# A minibinder against an arginine-rich surface of a Prochlorococcus protein

The surface covered by the binder is built mainly from β-strands and loops, where arginine and lysine side chains lie among aromatic residues, glycines and a methionine. It belongs to a predicted nucleic-acid-binding protein from Prochlorococcus marinus, implicated in transcription termination.

Target sequence: MSQPPILRRCVACKKVLDRKYFLKVTRDFQNGVVFSGGMGRSAYLCPTESCFQEALKRKRLQKSLRCDIHSSVFNMLQKQLNTCIDSDTEA

Starting binder, a helical protein of 91 residues: QSYREMAKDLINWVGDPPEDGDLDNLYYMVMAEIYKREGNLKKAEEYKKLGEEEMGPENAEKMMKVLEELSLEELKKIGKKLEKAMEKANQ

Computed backbone of the complex, before any changes:
């Protein structure tokens, strides 16, 4: 049996979709910003260049996670953006 | 780091003013512990499963052990903060 979708909102464009369509970033209360499985506040972002650039320009991720975000995190998000597009195809 | 020390970190973490962002994983785990202490084991398991979907079963079990270090009063205060944050995020 399939599971019902879990809906989340993109921090940039505010679109509501199944969370599986988003890049996810979590501010873990113990381990800082992580990209999977974290214990804490999460933010979701459409895997599109326009939403990524909006998040950079307007500090959407920083506001949502309530912390400064190091540039290395944004570099990793860019890499995940590209990989998420590729992973949209089946294995 | 002990579960008691992690519980202190969690309290400090949640003590930030509520704003946007997805806090569902923490909320589900907090409600699971509250219902467990109130004897509503059916609701406790339902919320635990929701939290496991968000952070994974290993992290969910770790979070339950962290939450066991808190008083019911502290748990309810955290739950109210998380509930308000989730309501704002959905508006």
């Amino acid at each position: 049996m399939s599971q019902p979708p879990i809906l989340r909102r993109c921090v940039a464009c505010k679109k509501v979709l199944d969370r599986k369509y988003f890049l996810k970033v979590t501010r873990d209360f113990q381990n800082g910003v992580v990209f999977s499985g974290g214990m804490g506040r999460s933010a979701y972002l459409c895997p599109t260049e326009s939403c990524f650039q909006e998040a950079l320009k307007r500090k959407r991720l920083q506001k949502s996670l309530r912390c400064d975000i190091h540039s290395s995190v944004f570099n990793m998000l860019q890499k995940q953006l590209n990989t998420c597009i590729d992973s949209d195809t089946e294995a | 780091q002990s579960y008691r020390e992690m519980a202190k970190d969690l309290i400090n973490w949640v003590g930030d003013p509520p704003e946007d962002g997805d806090l569902d994983n923490l909320y589900y785990m907090v409600m699971a512990e509250i219902y467990k202490r109130e004897g509503n084991l059916k609701k406790a398991e339902e919320y635990k499963k929701l939290g496991e979907e968000e952070m994974g079963p290993e992290n969910a079990e770790k979070m339950m052990k962290v939450l066991e270090e808190l008083s019911l009063e502290e748990l309810k205060k955290i739950g109210k903060k998380l509930e308000k944050a989730m309501e704002k995020a959905n508006q």

All structures here are predicted, and every judgement of binding is computed from them rather than measured. Each candidate carries mutations in the binder and is compared with the parent sequence, the best design up to that point. The starting binder cannot be placed reliably on the target, so its contacts are unknown.

## The binder's helices and first connecting loop

The first candidate combines p.Leu10Phe and p.Asp16Asn in helix 1, p.Glu54Leu in helix 3 and p.Asn59Asp in helix 4. If these mutations are made, the binder is predicted to bind worse. Its placement remains uncertain, and no single change can be blamed.

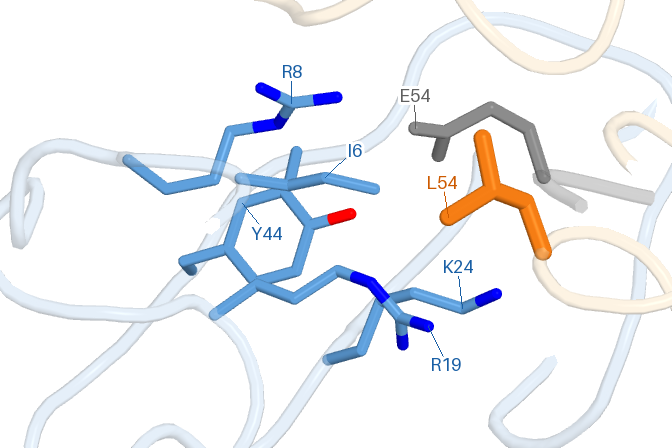
The p.Glu54Leu site, with the old side chain in gray, the new one in orange, and target Ile6, Arg8, Arg19, Lys24 and Tyr44 in blue. The close-ups each come from a single predicted structure, whose polar contacts are dashed; a bond that most other predictions lack is treated as absent in the text.

The next introduces p.Met6His in helix 1, p.Pro17His and p.Glu19Gln in the following loop, and p.Glu53Ala in helix 3. This variant is expected to associate less readily than the parent sequence. No dependable contacts emerge to explain why.

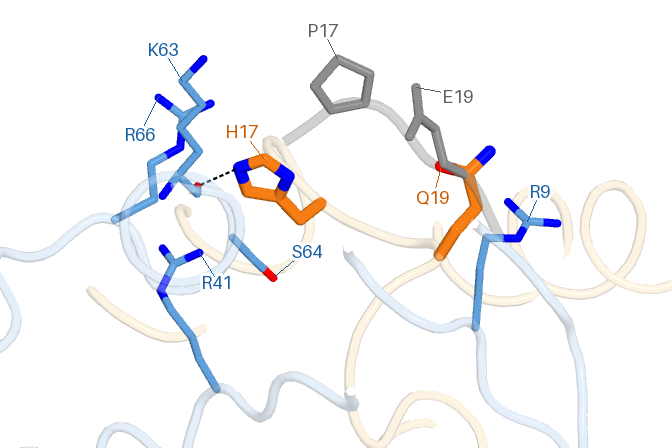
Mutations p.Pro17His and p.Glu19Gln with target Arg9, Arg41, Lys63, Ser64 and Arg66, the old binder superposed on the new pose.

The mutations p.Asp24Arg, in the loop, and p.Glu54Trp both remove acidic side chains. With them in place, predicted binding falls. A more positive binder may suit this basic surface poorly, although the complex is too uncertain to confirm that.

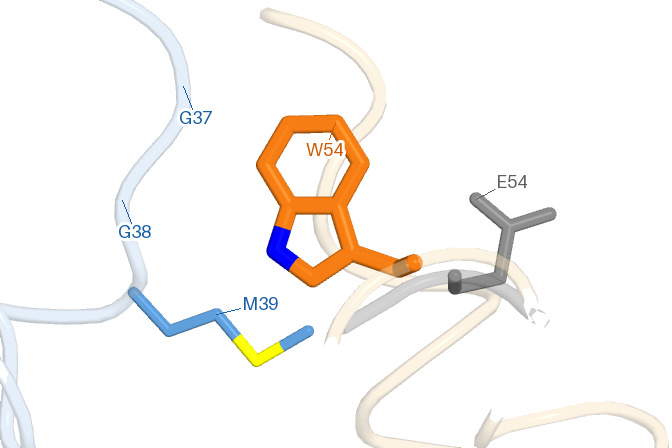
Mutation p.Glu54Trp with target Gly37, Gly38 and Met39, the old binder superposed on the new pose.

On its own, p.Leu10Ala shortens a hydrophobic side chain in helix 1. The substitution reduces predicted affinity. Placement is still unresolved, so the leucine's bulk could be serving either the binder's fold or the interface.

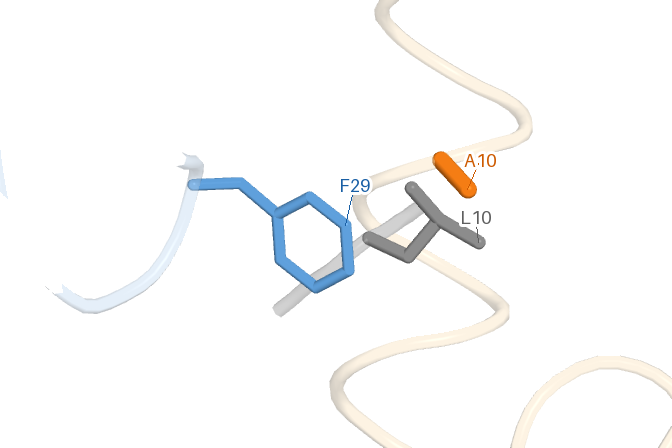
Mutation p.Leu10Ala with target Phe29.

Another candidate joins p.Glu53Lys and p.Glu54Phe in helix 3 to p.Ala89Phe and p.Asn90Gln in helix 5. If all four are made, the binder is expected to bind worse. Lost negative charge is again a possible cause, without reliable contacts to support it.

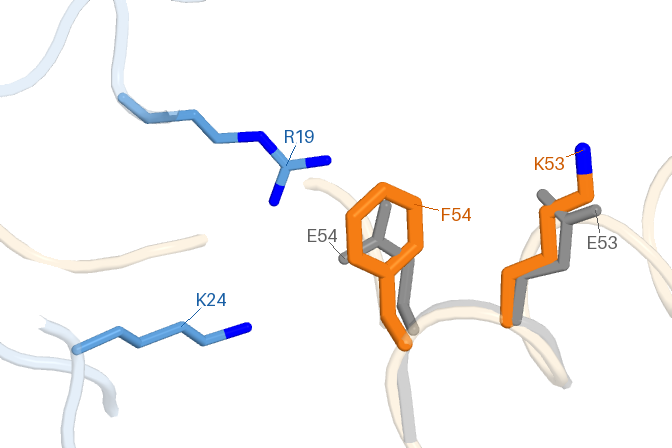
Mutations p.Glu54Phe and p.Glu53Lys with target Arg19 and Lys24, the old binder superposed on the new pose.

The pair p.Glu54Asp and p.Ala89Gly shortens a side chain in each of those helices. The variant is predicted to associate about as readily as the parent sequence and is not retained. Although its placement is unsettled, it keeps the acid at position 54, which may explain the tolerance.

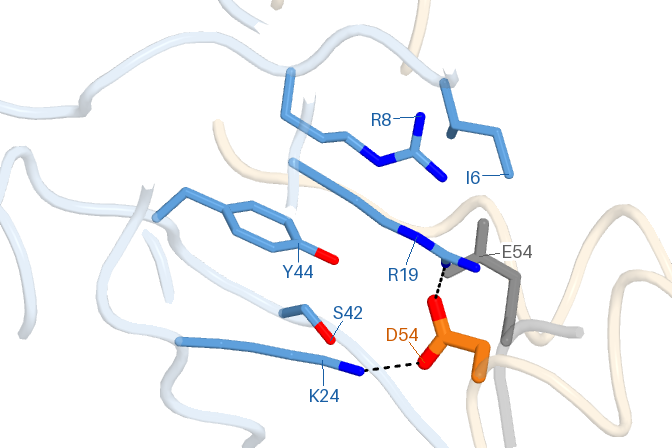
Mutation p.Glu54Asp with target Ile6, Arg8, Arg19, Lys24, Ser42 and Tyr44.

In p.Asp9Trp and p.Glu19Trp, large aromatic rings replace acids in helix 1 and the loop. With both present, computed binding falls. The added hydrophobic surface establishes no clear binding mode.

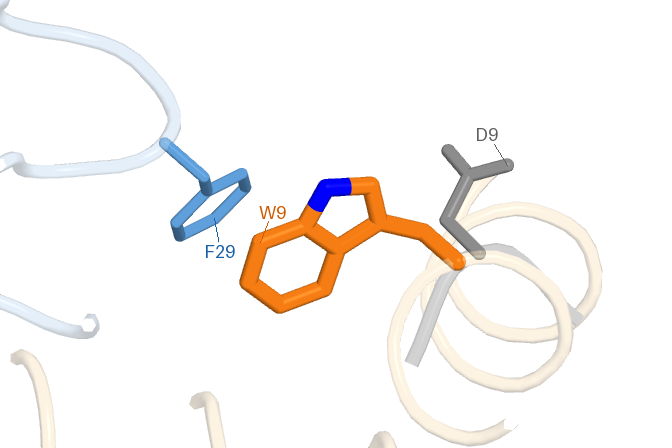
Mutation p.Asp9Trp with target Phe29, the old binder superposed on the new pose.

The mutation p.Leu10Ile changes branching while preserving size. It is roughly neutral for predicted affinity, leaves placement uncertain and is not kept. Read alongside the alanine result, it suggests that a medium-sized aliphatic residue suits this position.

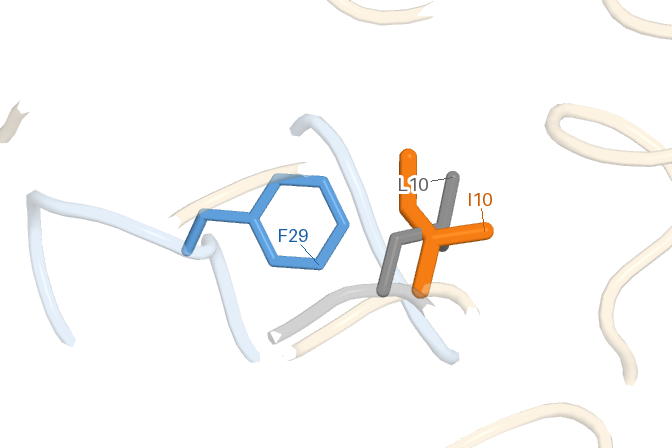
Mutation p.Leu10Ile with target Phe29, the old binder superposed on the new pose.

Next, p.Asp16Asn and the loop mutation p.Asp20Gln accompany p.Ala89Gly and p.Asn90Arg. If these are introduced, the binder is predicted to bind worse. Contacts cannot be assigned, but the shift toward positive charge may once more be unfavorable.

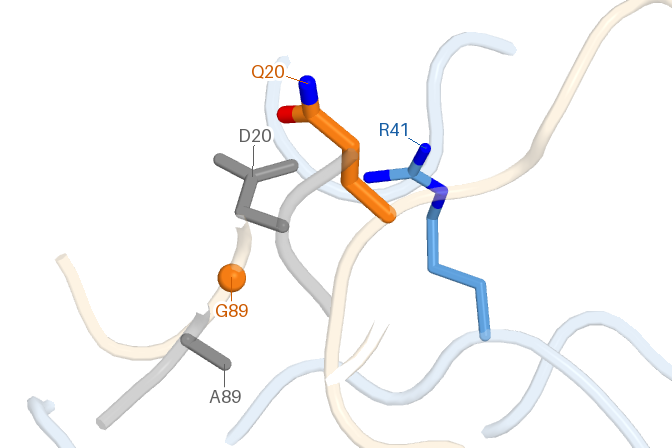
Mutations p.Asp20Gln and p.Ala89Gly with target Arg41, the old binder superposed on the new pose.

## The target strand around Arg41 and Ser42

The parent sequence is still the starting binder when p.Asp22Tyr replaces a loop aspartate whose partners are unknown. This variant is expected to associate about as readily and is not carried forward. It does, however, adopt a defined position: Tyr22 rests against target Arg8 and Tyr44, hydrogen-bonds to the backbone of target Arg9, and pairs its main chain with that of target Ser42. Plausible contacts alone evidently do not guarantee a predicted gain.

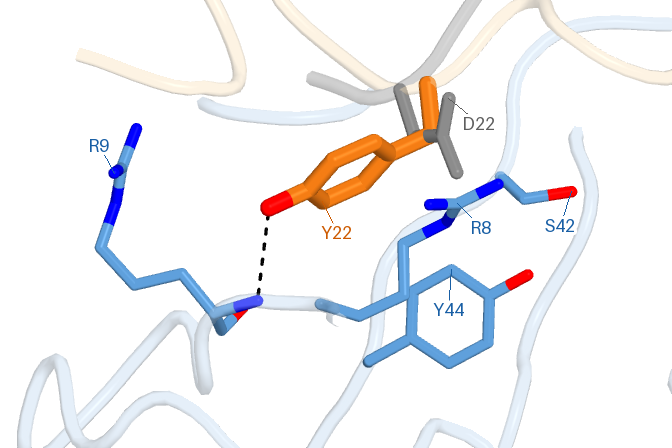
Mutation p.Asp22Tyr with target Arg8, Arg9, Ser42 and Tyr44.

The mutations p.Trp13Phe in helix 1 and p.Leu23Tyr in the loop also alter residues without assignable contacts. With both in place, predicted binding rises greatly, and this candidate becomes the parent sequence. Binder Phe13 lies against target Arg27, Asp28, Phe29 and Gly40, while binder Tyr23 meets target Gly40 and Arg41 and hydrogen-bonds to the arginine. The smaller ring at 13 may fit where tryptophan cannot, and tyrosine offers a flat face and a hydroxyl that leucine lacks. This comparison does not separate their contributions.

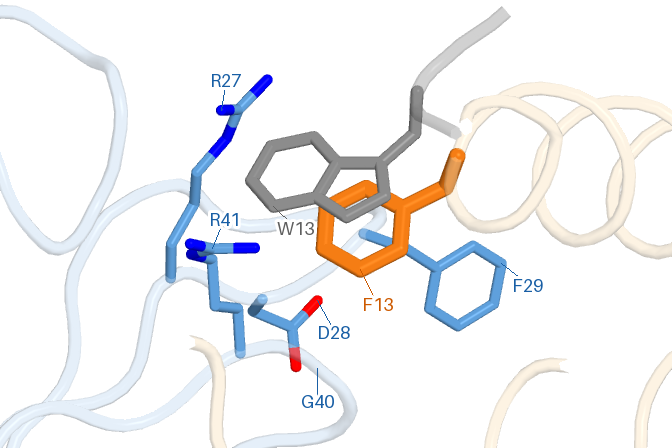
Mutation p.Trp13Phe with target Arg27, Asp28, Phe29, Gly40 and Arg41.

The mutation p.Asp22Asn replaces an aspartate that now touches target Arg8, Ser42 and Tyr44, forming a salt bridge, a main-chain hydrogen bond and a side-chain hydrogen bond, respectively. The substitution enhances predicted affinity and is retained. Asn22 hydrogen-bonds to target Arg8, stays against that residue and Tyr44, and preserves the backbone pairing with Ser42.

Elsewhere, binder Asp24 and Tyr28 gain contact with target Arg19, and binder Met29 with target Met39. Binder Asn25 loses its hydrogen bond to target Gly40, Leu26 its contact with the same glycine, and Asn59 its contact with target Met39. The compact amide may let the loop settle more favorably, so charge at this position appears dispensable.

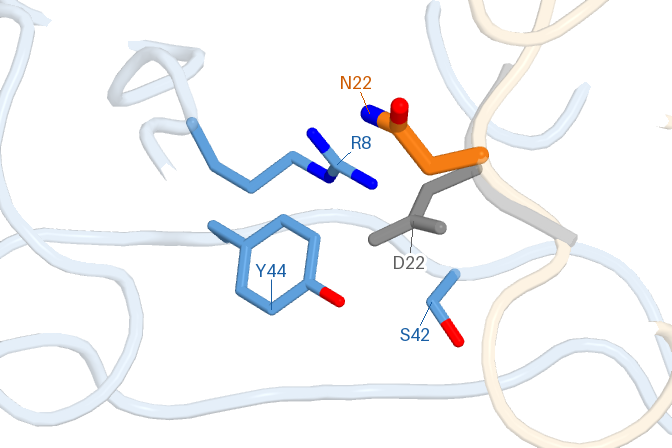
Mutation p.Asp22Asn with target Arg8, Ser42 and Tyr44.

## The binder's loops in and around the interface

The mutation p.Asn40Asp affects a residue between helices 2 and 3 that has no persistent partner on the target. The variant is predicted to associate about as readily as the parent sequence, which stands. Asp40 likewise finds no partner, and binder Asp24 loses its close packing with target Arg19. The extra charge is probably too remote to help.

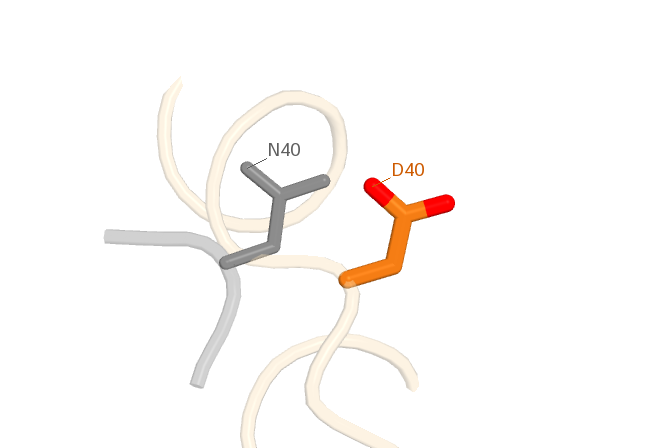
Mutation p.Asn40Asp, with no target residue near enough to draw.

Just after helix 1, p.Pro17Met replaces a proline that does not consistently touch the target. With methionine in place, computed binding rises, and the mutation is kept. Met17 makes no lasting contact either, but neighboring Pro18 now lies against target Arg41. Releasing proline's backbone constraint may allow the loop to approach more closely.

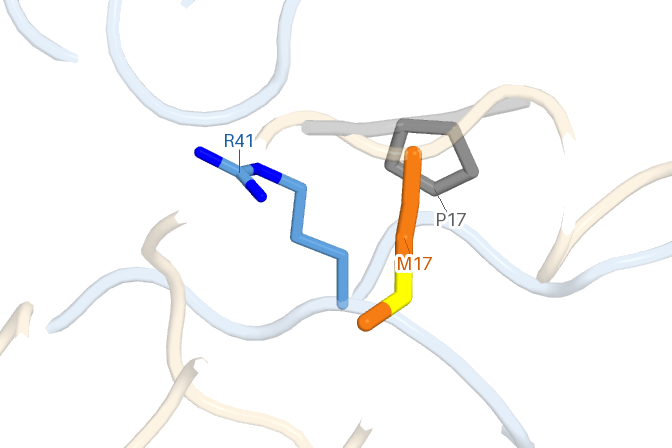
Mutation p.Pro17Met with target Arg41.

The mutation p.Tyr23Ala removes the side chain that lies against target Gly40 and Arg41 and hydrogen-bonds to the latter. It sharply reduces predicted affinity and is discarded. Ala23 no longer engages the target. The hydrogen bonds from the binder's Asp20 backbone to target Arg41 and from binder Asn22 to target Arg8 also disappear, as does the salt bridge from binder Asp24 to target Arg19. New contacts from binder Asn25 and Leu26 to target Gly40, and from binder Asn59 to target Gly37, do not compensate. The tyrosine therefore appears to anchor the surrounding loop.

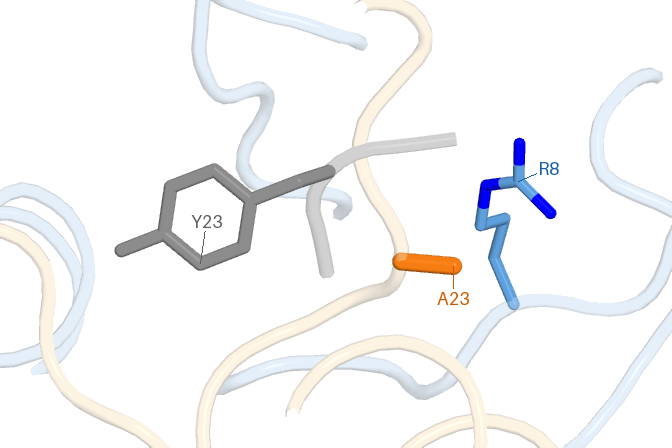
Mutation p.Tyr23Ala with target Arg8, the old binder superposed on the new pose.

## The helical framework behind the interface

In helix 4, p.Met64Lys changes a residue with no regular contact across the interface. If it is made, the binder is expected to bind about equally well, and the parent sequence is unchanged. The lysine also stays clear of the target, which probably explains why its charge is tolerated.

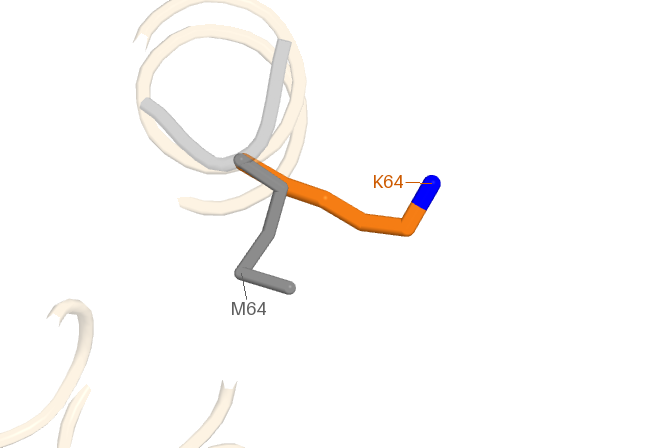
Mutation p.Met64Lys, with no target residue near enough to draw.

The mutation p.Glu38Lys reverses a charge in helix 2, again outside the contact surface. This variant is predicted to associate about as readily as the parent sequence and is not adopted. Lys38 acquires no target partner, suggesting that the location of a charge matters more than the binder's total.

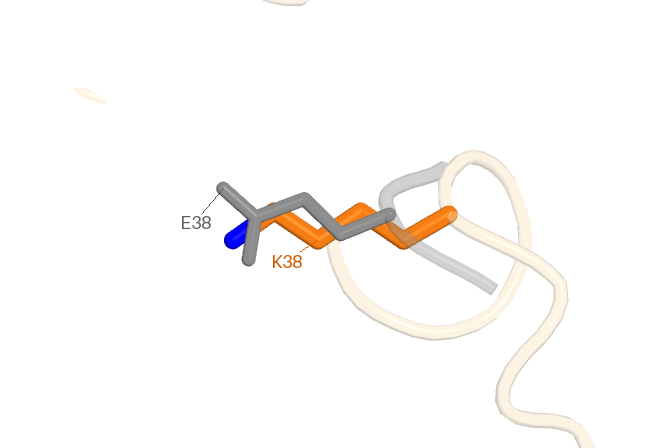
Mutation p.Glu38Lys, with no target residue near enough to draw.

A further candidate combines p.Asp16Ser in helix 1, p.Tyr27Ser and p.Lys36Arg in helix 2, and p.Lys48Arg in helix 3, all at sites without sustained target contact. With these in place, predicted binding rises, and all four are kept. None of the new residues engages the target consistently. However, binder Asn25 gains contact with target Thr26 and a main-chain hydrogen bond with target Gly40, while binder Leu26 shifts from target Met39 to Gly40. Packing is lost between binder Tyr28 and target Arg19, and between binder Met29 and target Met39. The benefit may come from reseating the end of the loop, but cannot be assigned to any one mutation.

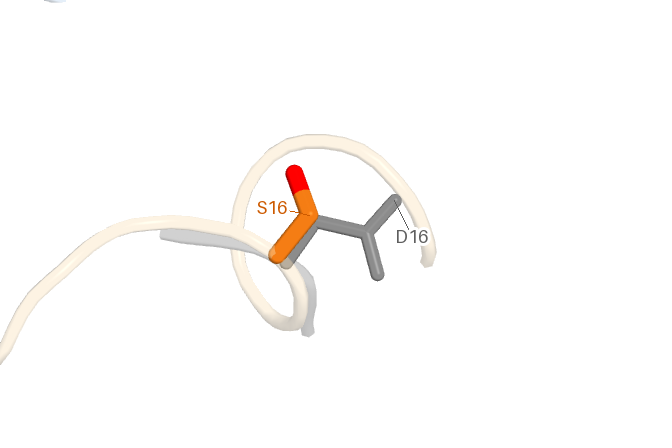
Mutation p.Asp16Ser, with no target residue near enough to draw.

## The interface as a whole

The best design overall carries p.Trp13Phe, p.Asp16Ser, p.Pro17Met, p.Asp22Asn, p.Leu23Tyr, p.Tyr27Ser, p.Lys36Arg and p.Lys48Arg. Its interface is modelled with confidence, and it is predicted to bind far better than the starting binder.

Final sequence: QSYREMAKDLINFVGSMPEDGNYDNLSYMVMAEIYRREGNLKKAEEYRKLGEEEMGPENAEKMMKVLEELSLEELKKIGKKLEKAMEKANQ

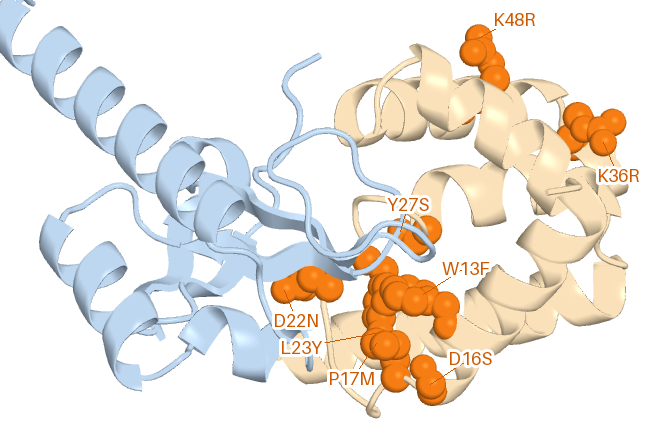
The whole final complex, with the target in pale blue, the binder in pale orange and side chains that differ from the start as orange spheres.

The predictions favor a binder that lays a loop along the target from Gly40 to Tyr44. The clearest requirement is tyrosine at binder position 23, which offers target Arg41 both a ring and a hydrogen bond. At binder position 22, asparagine is preferred to aspartate beside target Arg8, while the main chains of binder residues 22 and 25 pair with target Ser42 and Gly40. Methionine is favored over proline at binder position 17, apparently through its influence on this loop.

Beside the loop, the favored design covers target Phe29 with binder Met6, Leu10, Phe13 and Met63, and target Met39 with binder Met55, Asn59 and Met63. Acidic residues meet the basic patch: binder Asp24 forms salt bridges with target Arg8 and Arg19, and binder Glu54 with target Arg19 and Lys24. Of these binder positions only 10 is varied alone, so the other preferences rest on modelled contacts and, in some cases, combined mutations.

The predictions argue against trimming binder Tyr23 or Leu10 to alanine and, more tentatively, against replacing the acids at 24 and 54 with basic or hydrophobic residues. Single charge changes away from the interface make little predicted difference. What they favor is a tyrosine-anchored loop, hydrophobic cover for target Phe29 and Met39, and acids placed where they can pair directly with the target's basic side chains.